# Side-chain changes in a minibinder against a response regulatory domain

The target is a response regulatory domain-containing protein from Bacteria candidate phyla.

Target sequence: MSSISSRDDVFLGGVRVLVVDDSGPVRGLMTEILEQYGAAVTTVSSASEALEILAHERPDVLVSDLEMPDKDGYWLIGQIRGLPPWRGGATPAAALTGLTGPEERARILRAGFQYHIEKPVAPRKLAGIVAILAKAQSP

Starting binder sequence: PTPAAKRRFRTIKRRMRRYLKRLEREFRGGKLTRKDKLDLIAWLFFILAEMKELIGDEATGEDRALFERIEALIREVEEAAR

Computed backbone of the complex, before any changes:
Amino acid sequence: MSSISSRDDVFLGGVRVLVVDDSGPVRGLMTEILEQYGAAVTTVSSASEALEILAHERPDVLVSDLEMPDKDGYWLIGQIRGLPPWRGGATPAAALTGLTGPEERARILRAGFQYHIEKPVAPRKLAGIVAILAKAQSP
Amino acid sequence: PTPAAKRRFRTIKRRMRRYLKRLEREFRGGKLTRKDKLDLIAWLFFILAEMKELIGDEATGEDRALFERIEALIREVEEAAR
């Protein structure tokens, strides 16, 4: 019996994910990872663009890198949580970062992210966290 | 491997071939920061491991060449990140 059944249990069909990362190649790889589980992925290269897309597209889940030039992921989540829920202010969000430790995790959660995903993260674990976040969101 | 595992392998293989062409261009163009390189190395390792697990001992010569291409790219990106 295969031990990969938990991997096959992750399904993101119908889930709209907004990915925020300033690197084109990283955005591309995250797209390939999430789409193989069925997600509809939109990527943006900056926090400012993420705010615009969030208001327009209303994604089900946000995945944001924290380390971005100019406006970082902390700035972004602060702006989002300042929005009313019907404008996306309650969008479930995960921070994806190499920054670790209990202080950083506490800061991430206080800032308004629901999950701190430490890099490196296995593709199926990333997809699983997105699935959990998507189920937590009530439109 | 099961028929489902083979289908998943073929899907990942198709997507990775397309993505690797783009990644190699961006890397050769000098557009990757050190952070980008470290992120990509980790995920490429995970994806390679999944591909090998899915196909097992049924990997063709063409499949093994793809694995070697990914491994070589990881080494080049890792070296450039130092």

All structures and effects on binding described here are computed rather than measured, and may be mistaken.

## 1. E50H

Predicted binding is far weaker with E50H. The original glutamate, on binder helix 2, only grazes target Y37, yet the histidine mutant cannot be placed reliably on the target. So marginal a contact does not explain the loss. The starting design remains the running best.

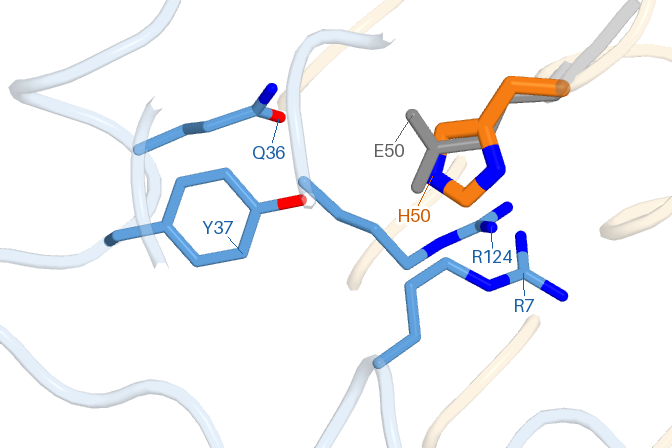
E50H overlaid on the earlier pose, with the old side chain in gray, the new one in orange and target R7, Q36, Y37 and R124 in blue. In every panel, a dashed line is a polar contact in that particular model; the description keeps to bonds found in a majority of the models.

## 2. Y19E, F46Y and E50K

The calculation strongly disfavors Y19E, F46Y and E50K together. Binder Y19, on helix 1, lies against target P25, G28, L29 and E32 and hydrogen-bonds to the P25 backbone. Binder F46, on helix 2, covers target P120 through P123. The mutant has no dependable pose. Placing an acid beside target E32 may contribute, although the three effects cannot be separated.

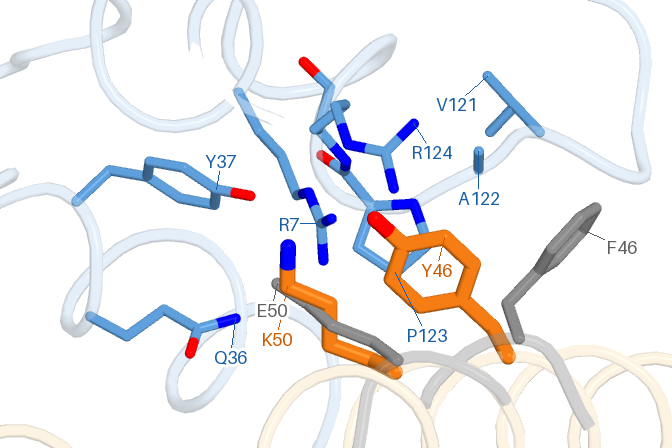
F46Y and E50K overlaid on the earlier pose, near target Y37 and V121 through R124.

## 3. Y19W, A42L and F46W

With Y19W, A42L and F46W, predicted affinity decreases sharply. Each mutation enlarges a side chain already in contact with the target, including binder A42 against target P120. Crowding is a plausible cause, but the mutant's placement is too uncertain to show it.

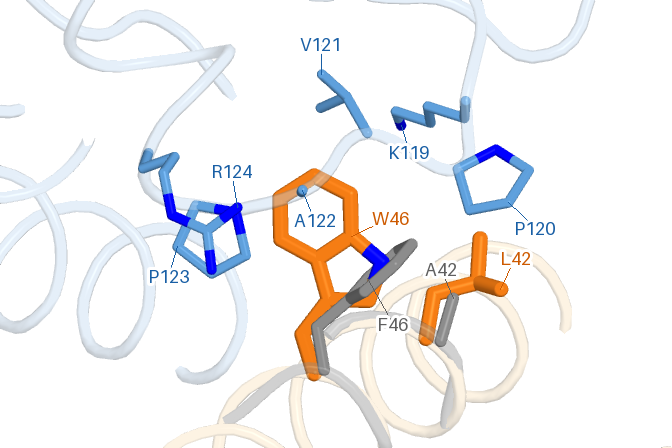
F46W and A42L superimposed on the earlier pose, beside target K119 through R124.

## 4. R22L, L40A and E53N

The combination of R22L, L40A and E53N is expected to reduce affinity greatly. Binder R22 and E53 scarcely reach the target, whereas L40 rests on the nonpolar target residues P25, V26 and L29. Alanine would cover less of that patch, but no clear binding geometry emerges to test this explanation.

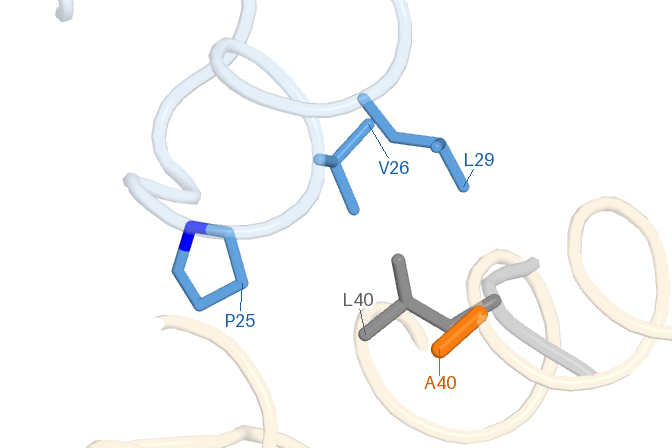
L40A overlaid on the earlier pose, facing target P25, V26 and L29.

## 5. L23M

L23M weakens predicted binding. The leucine, on binder helix 1, only brushes target P25. Methionine is also nonpolar, though longer and more flexible. Its contacts cannot be assigned with confidence, so the cause remains open.

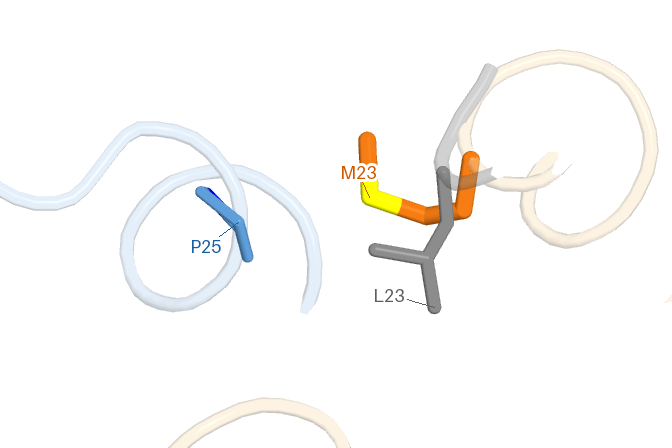
L23M beside target P25.

## 6. R15Y, Y19I and E50L

The modelled interface deteriorates severely with R15Y, Y19I and E50L. On helix 1, the binder gives up the charge that pairs R15 with target E32 and E35, and the hydroxyl that links Y19 to the target backbone. Either loss could matter, as could the change at position 50, but the mutant yields no trustworthy pose.

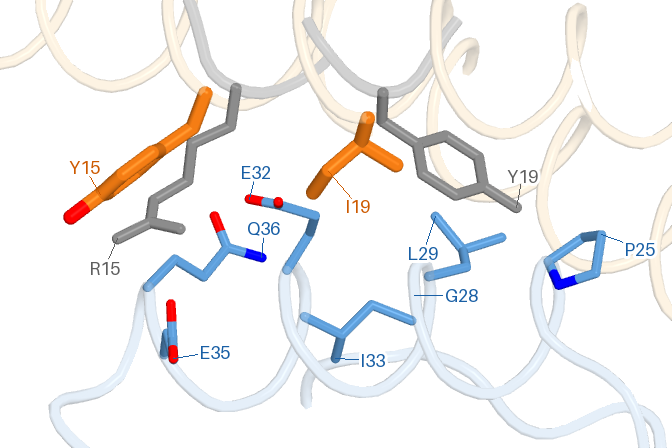
Y19I and R15Y superimposed on the earlier pose, near target P25, L29, E32, E35 and Q36.

## 7. R8E

R8E leaves predicted affinity essentially unchanged. The arginine, on binder helix 1, leans on target Y37 and hydrogen-bonds to it. Glutamate keeps a hydrogen bond there and adds a salt bridge to target R124. Among other adjustments, binder L40 loses contact with target V26 and L29, so gains and losses may cancel. The starting design is still the running best.

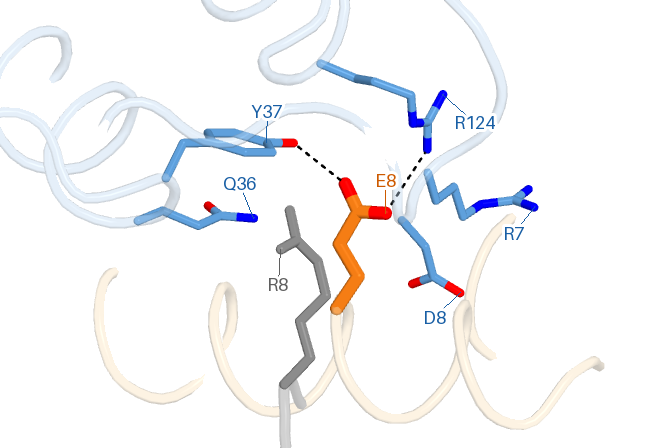
R8E among target residues including Q36, Y37 and R124.

## 8. R8E, R10E and E50H

Predicted binding is stronger when R8E, R10E and E50H come together, and this mutant becomes the running best. The binder shifts on the target. Its residue 8 trades target Y37 for R124, and H50 lies at the edge of target A122 and P123. Binder residue 10 has no consistent contact before or after. Binder T11 and R15 now meet target Q36, while binder K35 and D39 lose their salt bridges to target D65 and K119, respectively.

Alone, R8E is neutral and E50H strongly disfavored. The gain may therefore come from R10E or from the mutations acting jointly in the shifted pose.

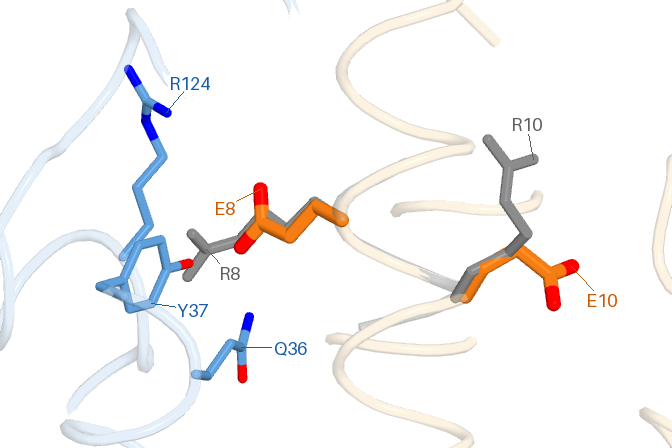
R8E and R10E near target Q36, Y37 and R124, with the old binder laid onto the new pose.

## 9. F46Y

Adding F46Y to the new running best causes a large decrease in predicted affinity. Both rings sit against target P120, V121 and A122, so the contacts do not account for the difference. One possibility is that this nonpolar loop offers the added hydroxyl no partner to replace water.

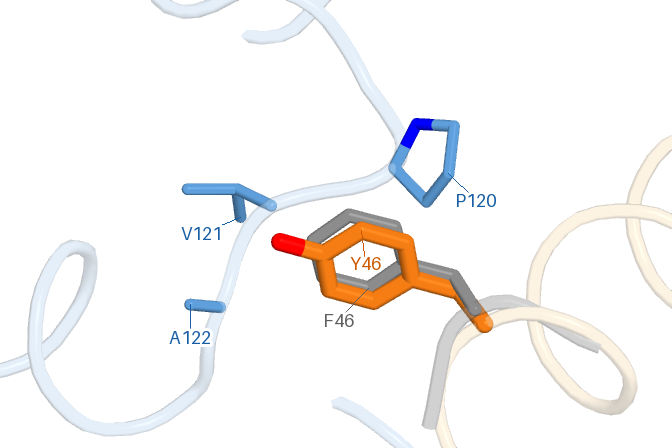
F46Y against target P120, V121 and A122.

## 10. R7K, R18M and Y19I

The mutant carrying R7K, R18M and Y19I is disfavored by the calculation. Binder K7 gains a salt bridge to target D9, but M18 cannot keep the one that R18 makes with target E32. Binder I19 still touches target L29 and E32, while losing G28 and the hydrogen bond to the P25 backbone. The losses along the target helix appear to outweigh the new charge pair.

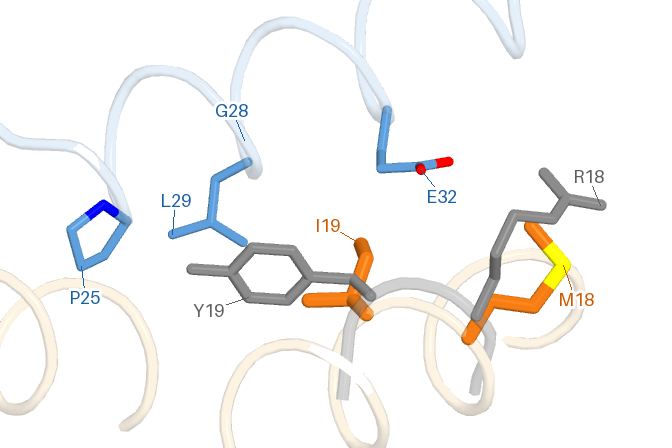
Y19I and R18M opposite target P25, G28, L29 and E32.

## 11. E8Q

E8Q is expected to reduce affinity substantially. The binder's glutamate lies against target R124, whereas glutamine hydrogen-bonds to target Y37 instead. Since the two are similar in size, the result suggests that negative charge near R124 matters in this pose, even though R8E brings no benefit in the starting design. Restored salt bridges to target D65 and K119 do not compensate.

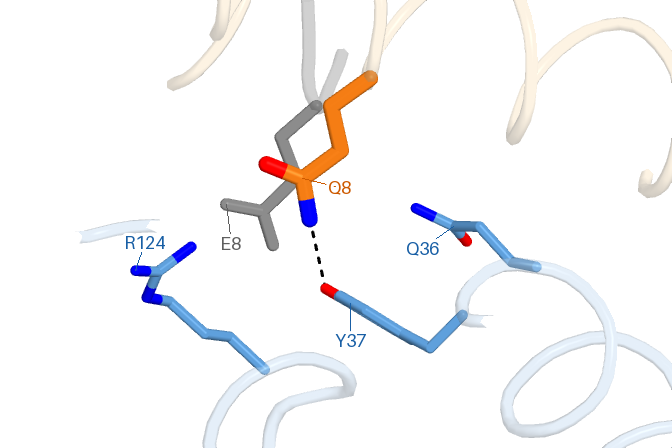
E8Q with target Q36, Y37 and R124.

## 12. L23M

L23M now produces a large increase in predicted affinity and joins the running best. Leucine and methionine both contact target P25. Nearby, the hydrogen bond to target S23 passes from binder D36 to D39.

The same mutation is disfavored in the starting design, where binder residue 23 hardly reaches the proline. Methionine may fit well only once the two are closer, although the contacts alone do not explain the size of the gain.

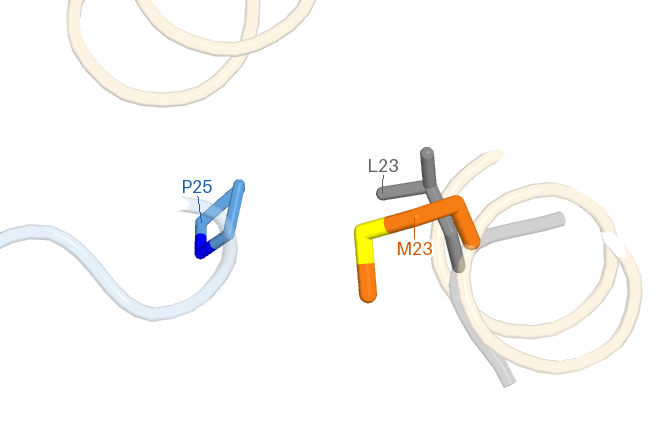
L23M next to target P25.

## 13. E8Q, R18V and L32Y

Predicted binding is much weaker with E8Q, R18V and L32Y. Binder Q8 keeps only a glancing contact with target R124, and V18 forfeits the salt bridge to target E32. In the binder's loop, tyrosine at position 32 meets target P25 as leucine does. The earlier result for E8Q makes it a likely contributor.

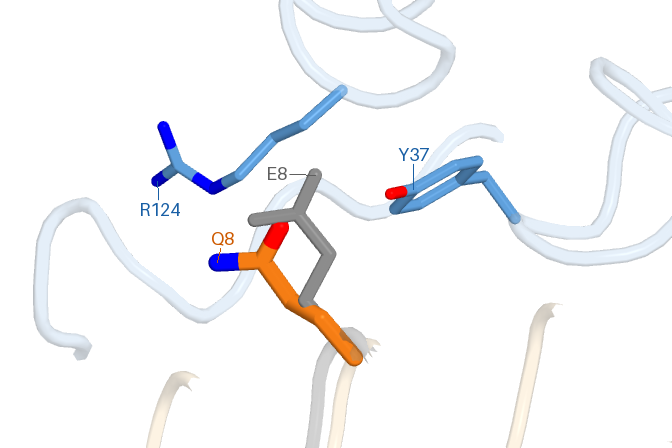
E8Q near target Y37 and R124.

## 14. H50L

H50L is heavily disfavored by the calculation. In the running best, the histidine rests against target A122; with leucine, the binder's position becomes uncertain. A nonpolar side chain is apparently not enough. Histidine's flat shape or polarity may suit this pose, despite its poor showing in the starting design.

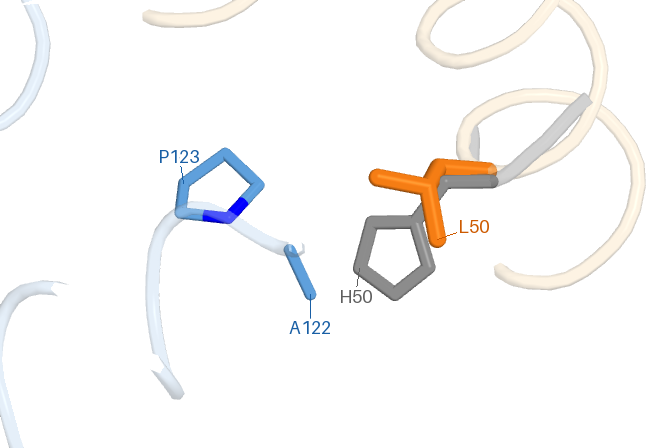
H50L beside target A122 and P123.

## 15. R15I

The modelled interface improves with R15I, which is carried into the running best. The arginine forms salt bridges with target E32 and E35 and a hydrogen bond with Q36. Isoleucine gives these up, but stays against E32 and Q36 and also reaches target I33. Binder R14, R22 and I47 gain contacts with target Q36, G28 and L29, respectively.

Exposed salt bridges compete with water and often contribute little, so closer nonpolar packing on this target helix may be worth more.

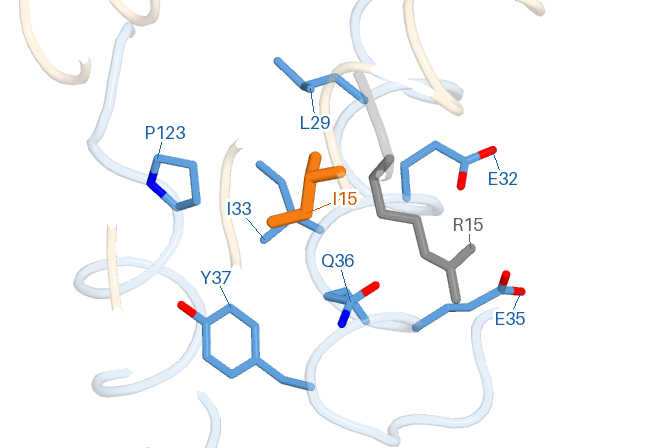
R15I among target residues including E32, I33, E35 and Q36.

## 16. E8Q, D36L and F46L

Predicted affinity decreases with E8Q, D36L and F46L. Binder Q8 remains against target R124 but lacks the complementary charge. Binder residue 36 moves from target P25 to S23, and the smaller L46 keeps target P120 and A122 but loses V121. The salt bridge between binder K35 and target D22 also disappears. No single mutation can be assigned the loss.

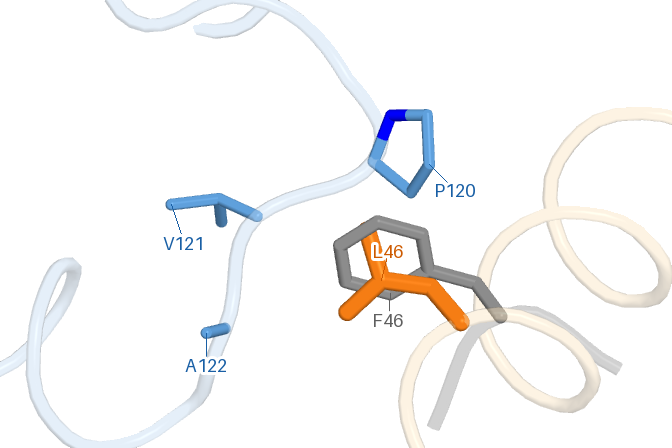
F46L facing target P120, V121 and A122.

## 17. M23L, D36N and D39E

Together, M23L, D36N and D39E make little difference to predicted binding, and the running best is retained. Binder L23 still touches target P25, while N36 moves to target S23. The longer E39 forms a salt bridge with target K119, but loses the hydrogen bond to S23 and approaches the target's acidic D21 and D65. Given the earlier gain from L23M, the other mutations may be offsetting its reversal.

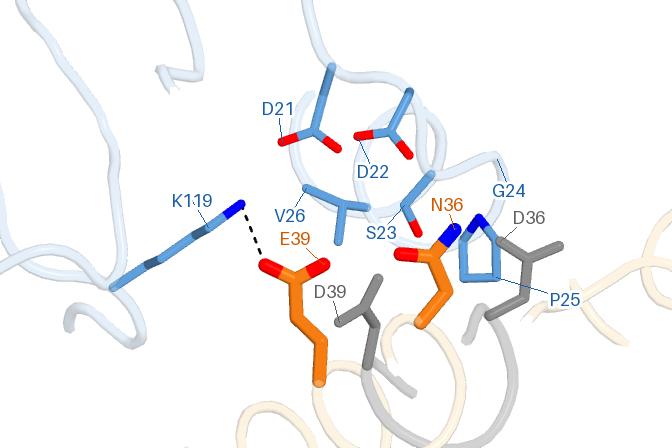
D39E and D36N near target D21 through V26 and K119.

## 18. Y19R

The modelled interface deteriorates with Y19R. Arginine preserves contact with target G28, L29 and E32, but neither covers P25 nor hydrogen-bonds to its backbone. Binder M23 also loses P25, and binder R22 loses its salt bridge to target E32. The tyrosine thus seems to help seat its neighbors as well as making contacts of its own.

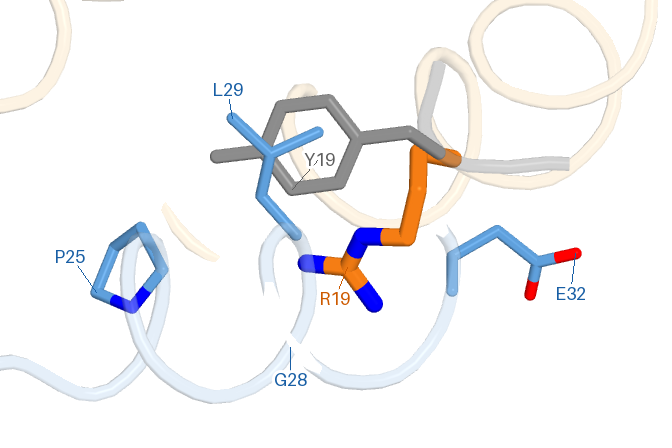
Y19R opposite target P25, G28, L29 and E32.

## The best design and what the target favors

The best design overall is mutant 15, which carries R8E, R10E, R15I, L23M and E50H. Its interface is modelled with confidence, and its predicted binding is far stronger than that of the start.

Final binder sequence: PTPAAKREFETIKRIMRRYLKRMEREFRGGKLTRKDKLDLIAWLFFILAHMKELIGDEATGEDRALFERIEALIREVEEAAR

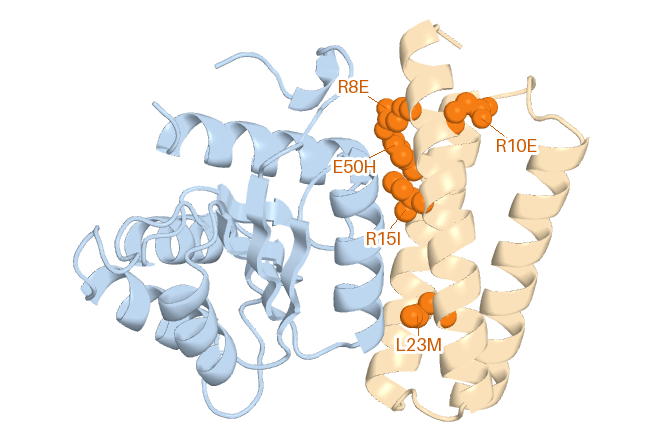
The final complex, with the target in pale blue, the binder in pale orange and the side chains that differ from the start as orange spheres.

Along the target helix from P25 to Q36, the predictions favor close packing by binder helix 1: isoleucine at position 15 reaching target I33, tyrosine at 19 hydrogen-bonding to the backbone of target P25, and methionine at 23 against the same proline. Arginine is less favorable at both 15 and 19, despite the nearby target acids. Binder R18 pairs with target E32 and may be worth keeping, though it is replaced only alongside other mutations.

On binder helix 2, the favored design has aromatic side chains against the target's nonpolar surface. W43, which is never varied, spans target V26, L29 and M30 and the K119 to V121 loop. F46 covers target P120 through A122, where even the extra hydroxyl of tyrosine is strongly disfavored. Combinations that enlarge binder positions 19, 42 and 46, or shorten 40 or 46, also lower predicted affinity.

Near target A122 and R124, the predictions favor histidine over leucine at binder position 50 and glutamate over glutamine at position 8. These preferences belong to the shifted pose that appears with R8E, R10E and E50H together. Neither E8, H50 nor M23 improves the starting design alone, so the calculation supports keeping them as a set, along with E10.